A site built mostly from loops poses a mixed chemical problem: a binder has to cover exposed aliphatic and aromatic side chains while finding partners for the polar groups between them. The site on the DUF2237 domain-containing protein was of this kind, with helix and strand residues completing its surface. Variants of a nanobody were compared against it, each change being made on the best design so far, termed the working design. All structures were computed, and every effect on binding was a prediction drawn from the modelled interface rather than a measurement.

The target sequence was: MAERNVLGGELEQCGTSPMTGFYRDGCCTSGPEDLGSHTICAVVTSEFLEHQRGIGNDLATPMPEYGFPGLVPGDRWCVTALNWARAHRDGAAAHVVLAATNEAVLRVVPLEALRQHAVDVPPDLSSLT

The starting nanobody was: AVQLQASGGGFVQPGGSLRLSCAASGFTSNKTGSGWFRQAPGKEREFVSYIDGLGDLTYYADSVKGRFTISRDNSKNTVYLQMNSLRAEDTATYYCAKKLNDFGLSKSEEYPYWGQGTQVTVSS

Modelled complex:
């Protein structure tokens, strides 16, 4: 059983530098032990990182003893659906890679919200040419 | 120096209640996510509960859901675990822990900061 992205395709890799995913396999795969639902492949921004620090989710500070180098703007990371949704409501959402975002997120976040911040789907047909 | 001090353990009969406290000091923010874990002799340390830095998101292990309630008072930099309807299998050393991010919430190896322990014994 392959996990699927929010576009209906096979879930693509989110990133490996830094190595992301609840299972540290580079993919936003999720399972019953993933209490936070790390299903959104985000391209983090300075605004998102600052927002997350302010709510108690410090994604920027390195923790090398735990294999976490700290994120900088532009890094890809599998973020929790609810914390991304918080950032979205507060006007600080990270960019999203839809092809690497697990369809399971749609139980929490509507696709339209994710599309507003997508970097891998063009905003209109003129961008395709 | 960062410190976490867990307290409130003790002896209690089955069906009884206890309230654990975890007072934090030395952190630059009072909005850090906090977890409770427990370990019985001969068993691995297991996840009990988590509360996020704002107190809005809580998670519980299935074995305690409906009986335990995690809460926090950020003005006192303290996290609480209200344990009701205690059972013999709840007997363990209870540890509070803090992490600065939201990944690996139920994984003890992902928590950089730990309190000592407070013993909870439910008489059989």
């Amino acid at each position: 059983m392959a996990e699927r992205n929010v576009l209906g395709g096979e879930l693509e890799q989110c990133g490996t530098s830094p190595m992301t995913g609840f299972y540290r396999d580079g993919c936003c795969t999720s399972g019953p032990e993933d209490l936070g639902s790390h299903t959104i492949c985000a391209v983090v921004t300075s605004e998102f990182l600052e927002h997350q620090r302010g709510i108690g989710n410090d994604l920027a500070t390195p923790m090398p003893e735990y294999g976490f180098p700290g994120l900088v703007p532009g890094d890809r990371w599998c973020v929790t659906a609810l914390n991304w949704a918080r950032a979205h409501r507060d006007g600080a959402a990270a960019h999203v890679v839809l092809a690497a975002t697990n369809e399971a997120v749609l139980r929490v976040v509507p696709l339209e919200a994710l599309r507003q911040h997508a970097v891998d789907v063009p905003p209109d047909l003129s961008s395709l040419t | 120096a960062v410190q976490l001090q867990a307290s409130g353990g003790g002896f209690v009969q089955p069906g009884g209640s206890l309230r654990l406290s975890c007072a934090a000091s030395g952190f630059t923010s009072n909005k850090t996510g906090s977890g409770w874990f427990r370990q019985a002799p001969g068993k691995e340390r297991e996840f009990v509960s988590y509360i996020d830095g704002l107190g809005d998101l809580t998670y519980y292990a299935d074995s305690v859901k409906g009986r335990f309630t995690i809460s926090r008072d950020n003005s006192k930099n303290t996290v609480y675990l209200q344990m009701n309807s205690l059972r013999a299998e709840d007997t363990a050393t209870y540890y509070c822990a803090k992490k600065l991010n939201d990944f690996g919430l139920s994984k003890s190896e992902e928590y950089p900061y730990w309190g000592q322990g407070t013993q909870v014994t439910v008489s059989s």

Residues were numbered sequentially along each chain, not by an antibody scheme. In the starting model, the binder's CDR2 loop met target Ile55, Leu82 and Arg86, while binder Phe47 and Tyr59 lay against target Leu35. CDR3 supplied the rest of the interface, including contacts with target Phe22, Asn57, Tyr66 and Trp77.

The first step, Lys107→Arg in CDR3, ranked higher and became the working design. Lysine had rested against target Phe22; arginine kept that contact and added a hydrogen bond to the same residue's backbone. Its guanidinium group offers several donors, and the new bond plausibly outweighed the nearby positive charge of target Arg24, although contacts also shifted at binder Asn101 and Phe103.

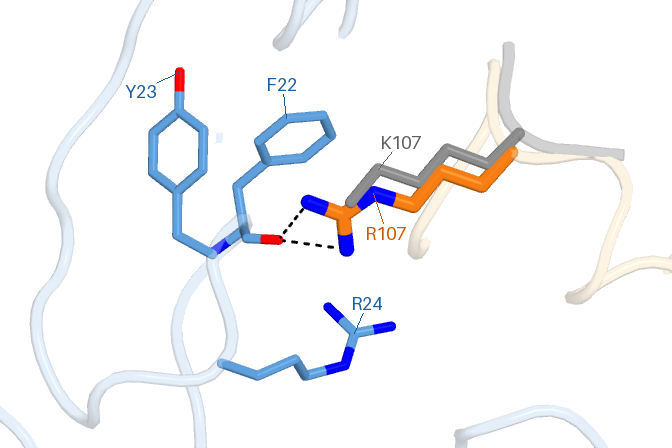
Lys107→Arg, with the old side chain in gray, the new one in orange, and target Phe22, Tyr23 and Arg24 in blue. Only one of the repeated predictions is pictured each time, with dashes for its possible hydrogen bonds; the text follows the consensus of the predictions, so the two can differ.

Gly33→Pro in CDR1 left the ranking about level and was not kept. Both residues only grazed target Gly56. Elsewhere, binder Asn101 gained a hydrogen bond to the backbone of target Asp58 while binder Leu57 and Phe103 lost some packing, so gains and losses may have cancelled.

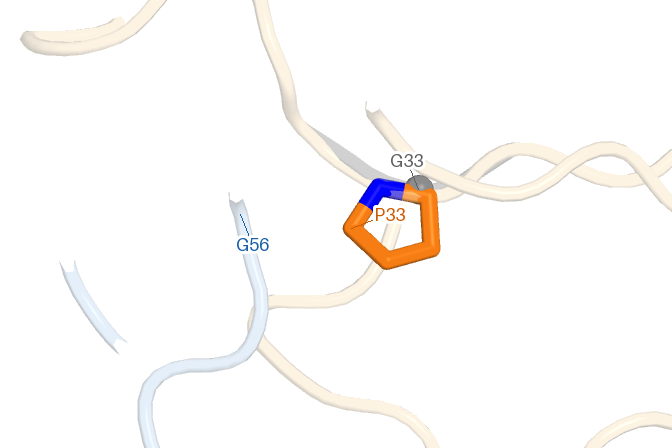
Gly33→Pro beside target Gly56.

With Leu57→Ile in CDR2, the design ranked higher, and the change was carried forward. Either isomer lay against target Leu82 and Arg86, but neighbouring binder Leu54 now reached Arg86 as well. Moving the branch point nearer the backbone may have improved the fit against this helix without sacrificing hydrophobicity.

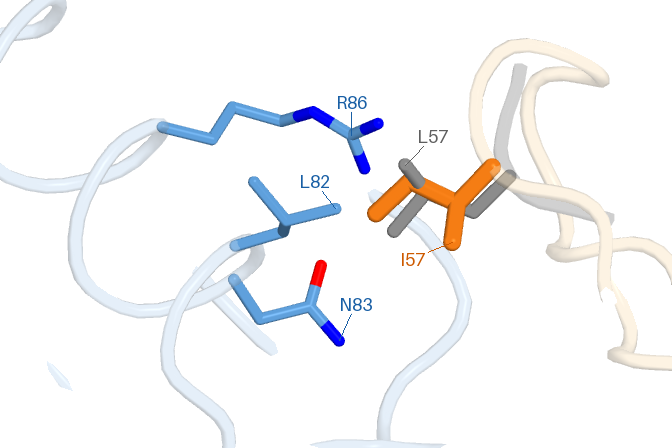
Leu57→Ile with target Leu82, Asn83 and Arg86.

Leu54→Tyr, in the same loop, ranked far lower and was discarded. Leucine had fitted against target Ile55 and Arg86, whereas the tyrosine variant could not be placed reliably on the target. The larger phenolic ring may have been too bulky, but there were no dependable new contacts with which to check that inference.

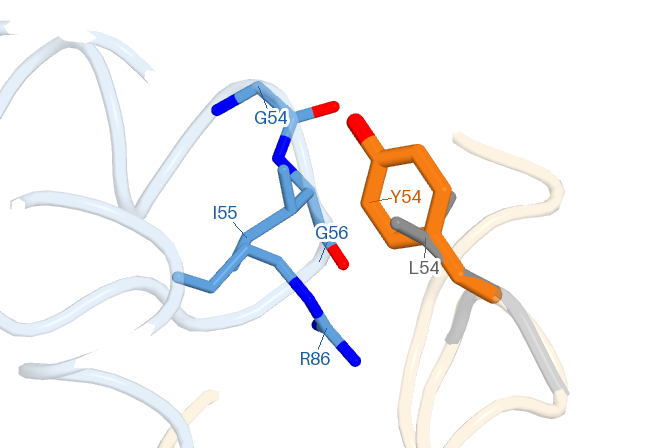
Leu54→Tyr laid onto the earlier design's pose, with target Gly54, Ile55, Gly56 and Arg86.

The next step, Phe103→Gln in CDR3, ranked higher and joined the working design. The phenyl ring had touched target Gly21, Phe22, Arg24, His38, Phe68 and Trp77. Glutamine retained only the packing with Phe68 and Trp77, but it also formed a hydrogen bond to Trp77. A well-placed amide thus appeared to suit this partly polar environment better than a ring with wider contact.

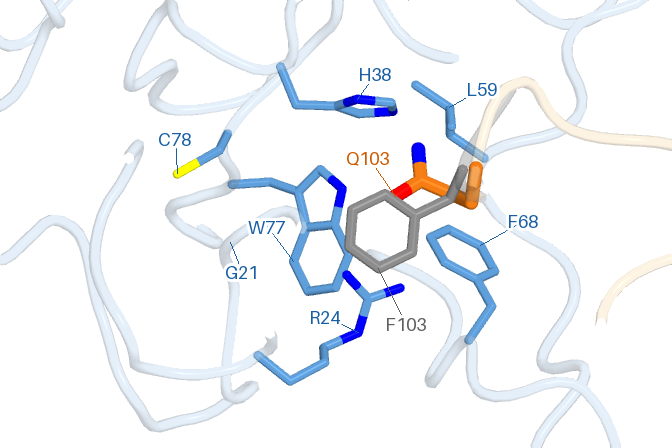
Phe103→Gln among target residues including Arg24, His38, Phe68 and Trp77.

Asp102→Asn, one position away, ranked far lower, so aspartate stayed. Its side chain had formed hydrogen bonds with target Asn57, Thr80 and Asn83, and its backbone with target His38 and Asn57. Of these, asparagine preserved only the bond to Thr80 and the backbone bond to Asn57. The residues are nearly the same size, but the amide removes the charge and replaces an acceptor with a donor, which probably disrupted a network organised around the carboxylate.

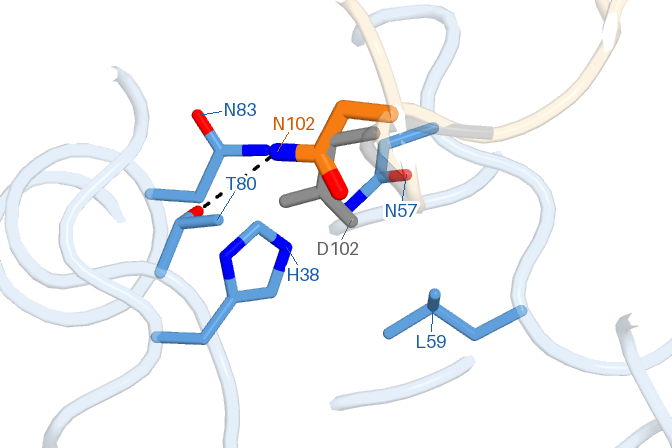
Asp102→Asn with target His38, Asn57, Thr80 and Asn83.

A lower ranking followed Ser106→Glu in CDR3, and the change was dropped. Serine had touched target Leu35 and made a hydrogen bond to the backbone of target Glu33. Glutamate kept the Leu35 contact and reached target Phe22, but lost the bond. A carboxylate cannot donate as a hydroxyl does, and the added packing apparently did not compensate.

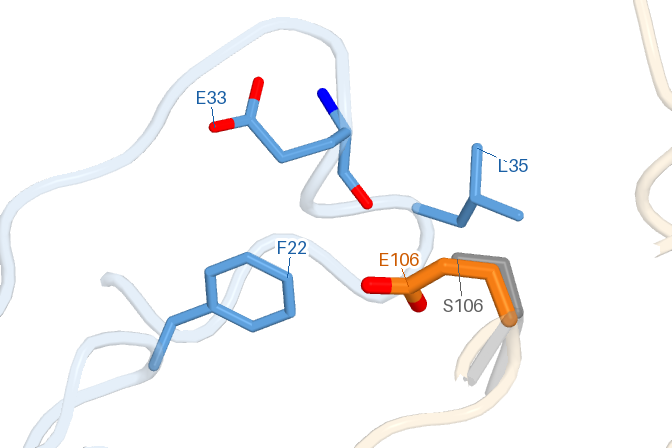
Ser106→Glu near target Phe22, Glu33 and Leu35.

Asn101→Tyr, also in CDR3, ranked far lower and was set aside. Like asparagine, tyrosine lay against target Phe68, and it extended to target Met63. However, binder Gln103 exchanged its Phe68 contact and its bond to target Trp77 for contacts with target Gly21 and Arg24. The cost may therefore have been indirect, with the ring displacing a neighbour from a favourable position.

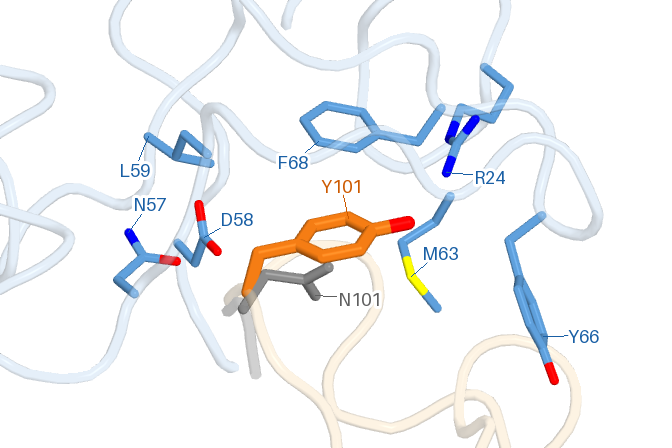
Asn101→Tyr among target residues including Asn57, Asp58, Met63 and Phe68.

The CDR3 variant Gly104→Met ranked lower and was not retained. Glycine had made only marginal contact with target Phe22 and His38, and methionine settled against Phe22. Meanwhile, the hydrogen bonds from binder Gln103 to target Trp77 and from binder Arg107 to the Phe22 backbone disappeared, although Arg107 found a salt bridge with target Glu33. Filling this space seemed to disturb more valuable interactions nearby.

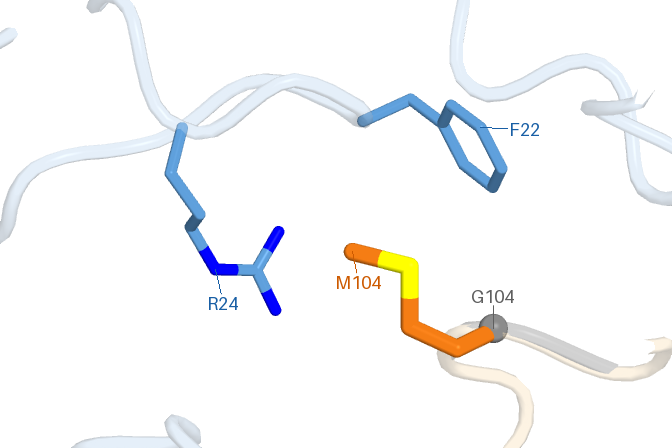
Gly104→Met beside target Phe22 and Arg24.

Arg107→Leu ranked far lower, leaving arginine in place. Leucine still lay against target Phe22, but its hydrocarbon side chain could not bond to the backbone there. Lysine, arginine and leucine all touched Phe22, yet only arginine made that hydrogen bond, which suggested that the bond accounted for much of its advantage.

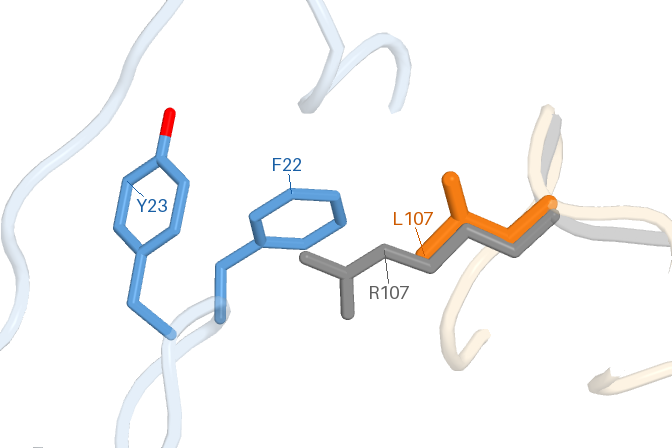
Arg107→Leu with target Phe22 and Tyr23.

In CDR2, Gly53→Thr ranked lower and was rejected. Where glycine had scarcely reached target Ile55, threonine bonded to its backbone and pressed against both it and target Gly56. Binder Leu54, however, lost its own contact with Ile55. That loss, or the loss of glycine's conformational freedom, may have outweighed the gains.

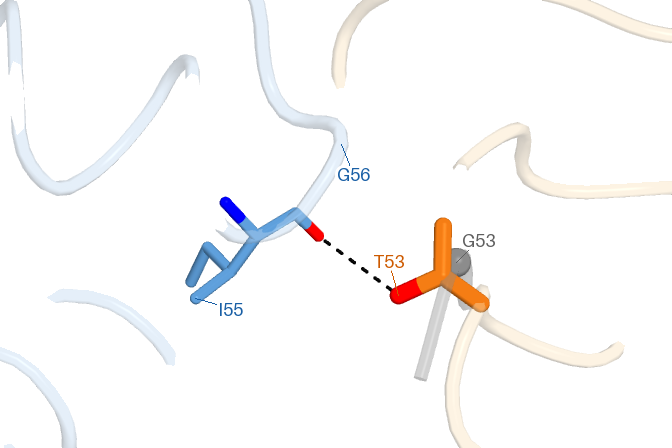
Gly53→Thr next to target Ile55 and Gly56.

The ranking was essentially unchanged by Glu109→Arg in CDR3, and the working design kept glutamate. Each side chain merely brushed target Tyr66. Tolerance of a full charge reversal was consistent with a position at the margin of the interface.

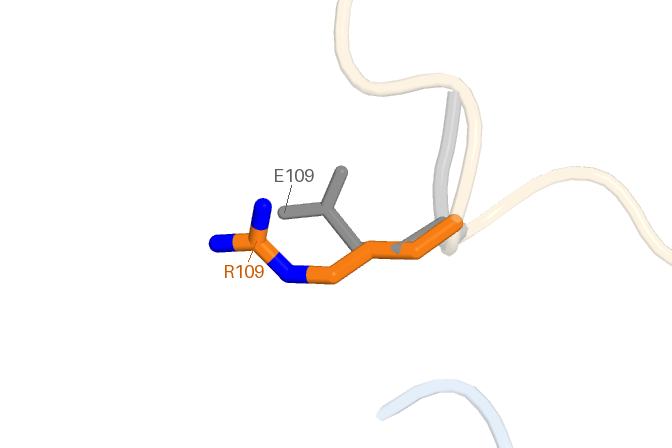
Glu109→Arg, with no target residue close enough to be drawn.

Pro112→Tyr, near the end of CDR3, ranked far lower and was abandoned. Proline had nestled against target Met63 and Tyr66, whereas tyrosine, despite its size, hardly met either. Binder Ser106 also lost its packing with target Leu35, and binder Arg107 came away from target Phe22, suggesting that the disturbance spread along the loop.

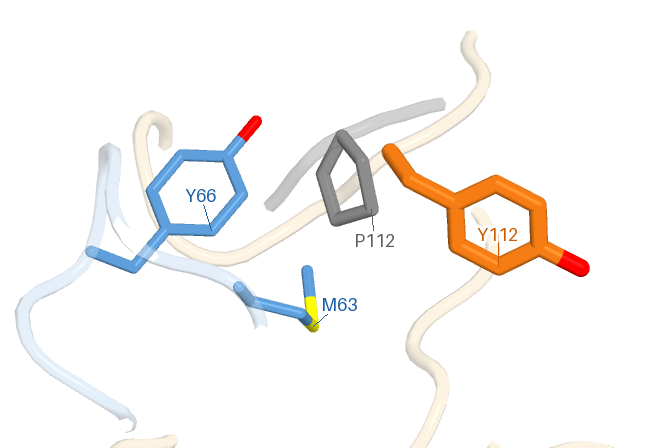
Pro112→Tyr with target Met63 and Tyr66.

Pro112→Val likewise ranked far lower, and proline remained. Valine held on to target Tyr66 but not to target Met63, which binder Leu100 now touched, as it had in the tyrosine variant. Since neither a large aromatic nor a small aliphatic residue could substitute, proline probably contributed through its ring shape, its restraint of the backbone, or both.

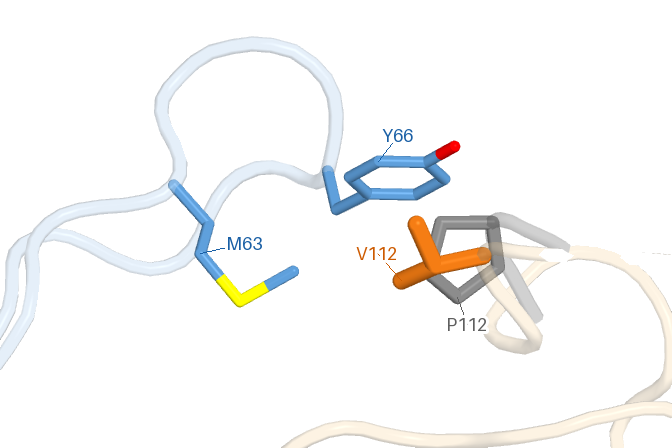
Pro112→Val beside target Met63 and Tyr66.

Ser106→Ile ranked lower than the working design and was not adopted. Isoleucine lay against target Glu33 and Leu35 but lacked serine's hydrogen bond to the Glu33 backbone, and binder Arg107 now sat close to the like charge of target Arg24. The acidic and hydrophobic replacements had both lost the same bond, pointing to the small hydroxyl side chain as the likely requirement.

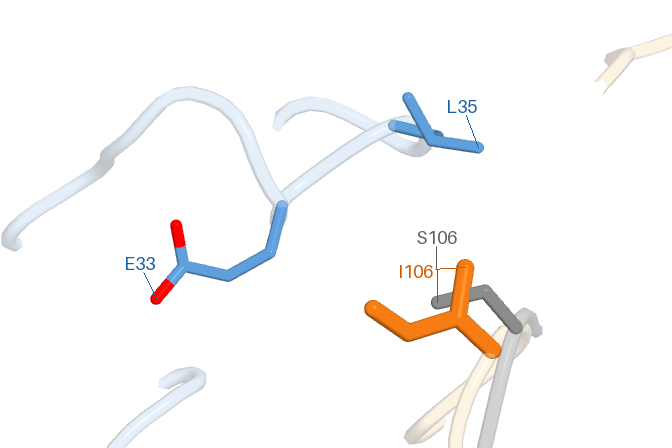
Ser106→Ile near target Glu33 and Leu35.

The best design overall carried Leu57→Ile + Phe103→Gln + Lys107→Arg. It ranked far higher than the starting nanobody, and its interface was predicted with confidence.

Its sequence was: AVQLQASGGGFVQPGGSLRLSCAASGFTSNKTGSGWFRQAPGKEREFVSYIDGLGDITYYADSVKGRFTISRDNSKNTVYLQMNSLRAEDTATYYCAKKLNDQGLSRSEEYPYWGQGTQVTVSS

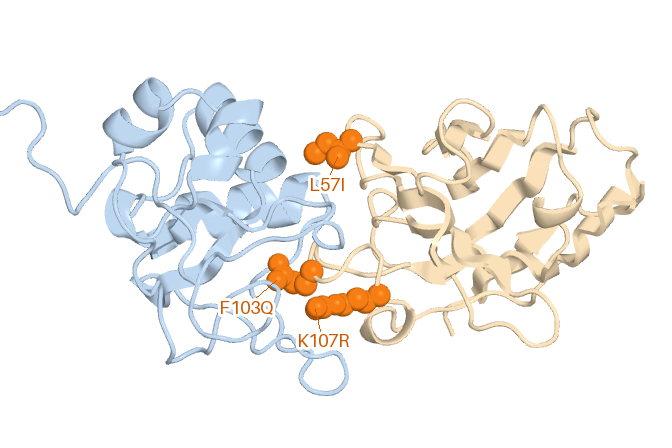
The whole final complex, with the target in pale blue, the binder in pale orange, and the side chains that differ from the start as orange spheres.

Taken together, the predictions favoured a CDR3 with precisely placed polar groups. They preferred a carboxylate at binder position 102 for target Asn57, Thr80 and Asn83, glutamine at 103 for target Trp77, serine at 106 for the backbone of target Glu33, and arginine at 107 for the backbone of target Phe22. Around these, they favoured compact nonpolar side chains: binder Leu54 against target Ile55 and Arg86, binder Ile57 against target Leu82, and binder Pro112 against target Met63 and Tyr66. The final model also retained binder Phe47 and Tyr59 on target Leu35, a salt bridge from binder Asp56 to target Arg86, and a backbone hydrogen bond between binder Leu100 and target Asp58, although no step varied these positions.

The predictions disfavoured removing the CDR3 hydrogen bonds, replacing Pro112, or introducing the bulkier residues tried at binder positions 53, 54, 101 and 104, while the changes at 33 and 109 made little difference. On this target, extra packing did not improve predicted binding when it came at the expense of an existing hydrogen bond or a neighbour's fit.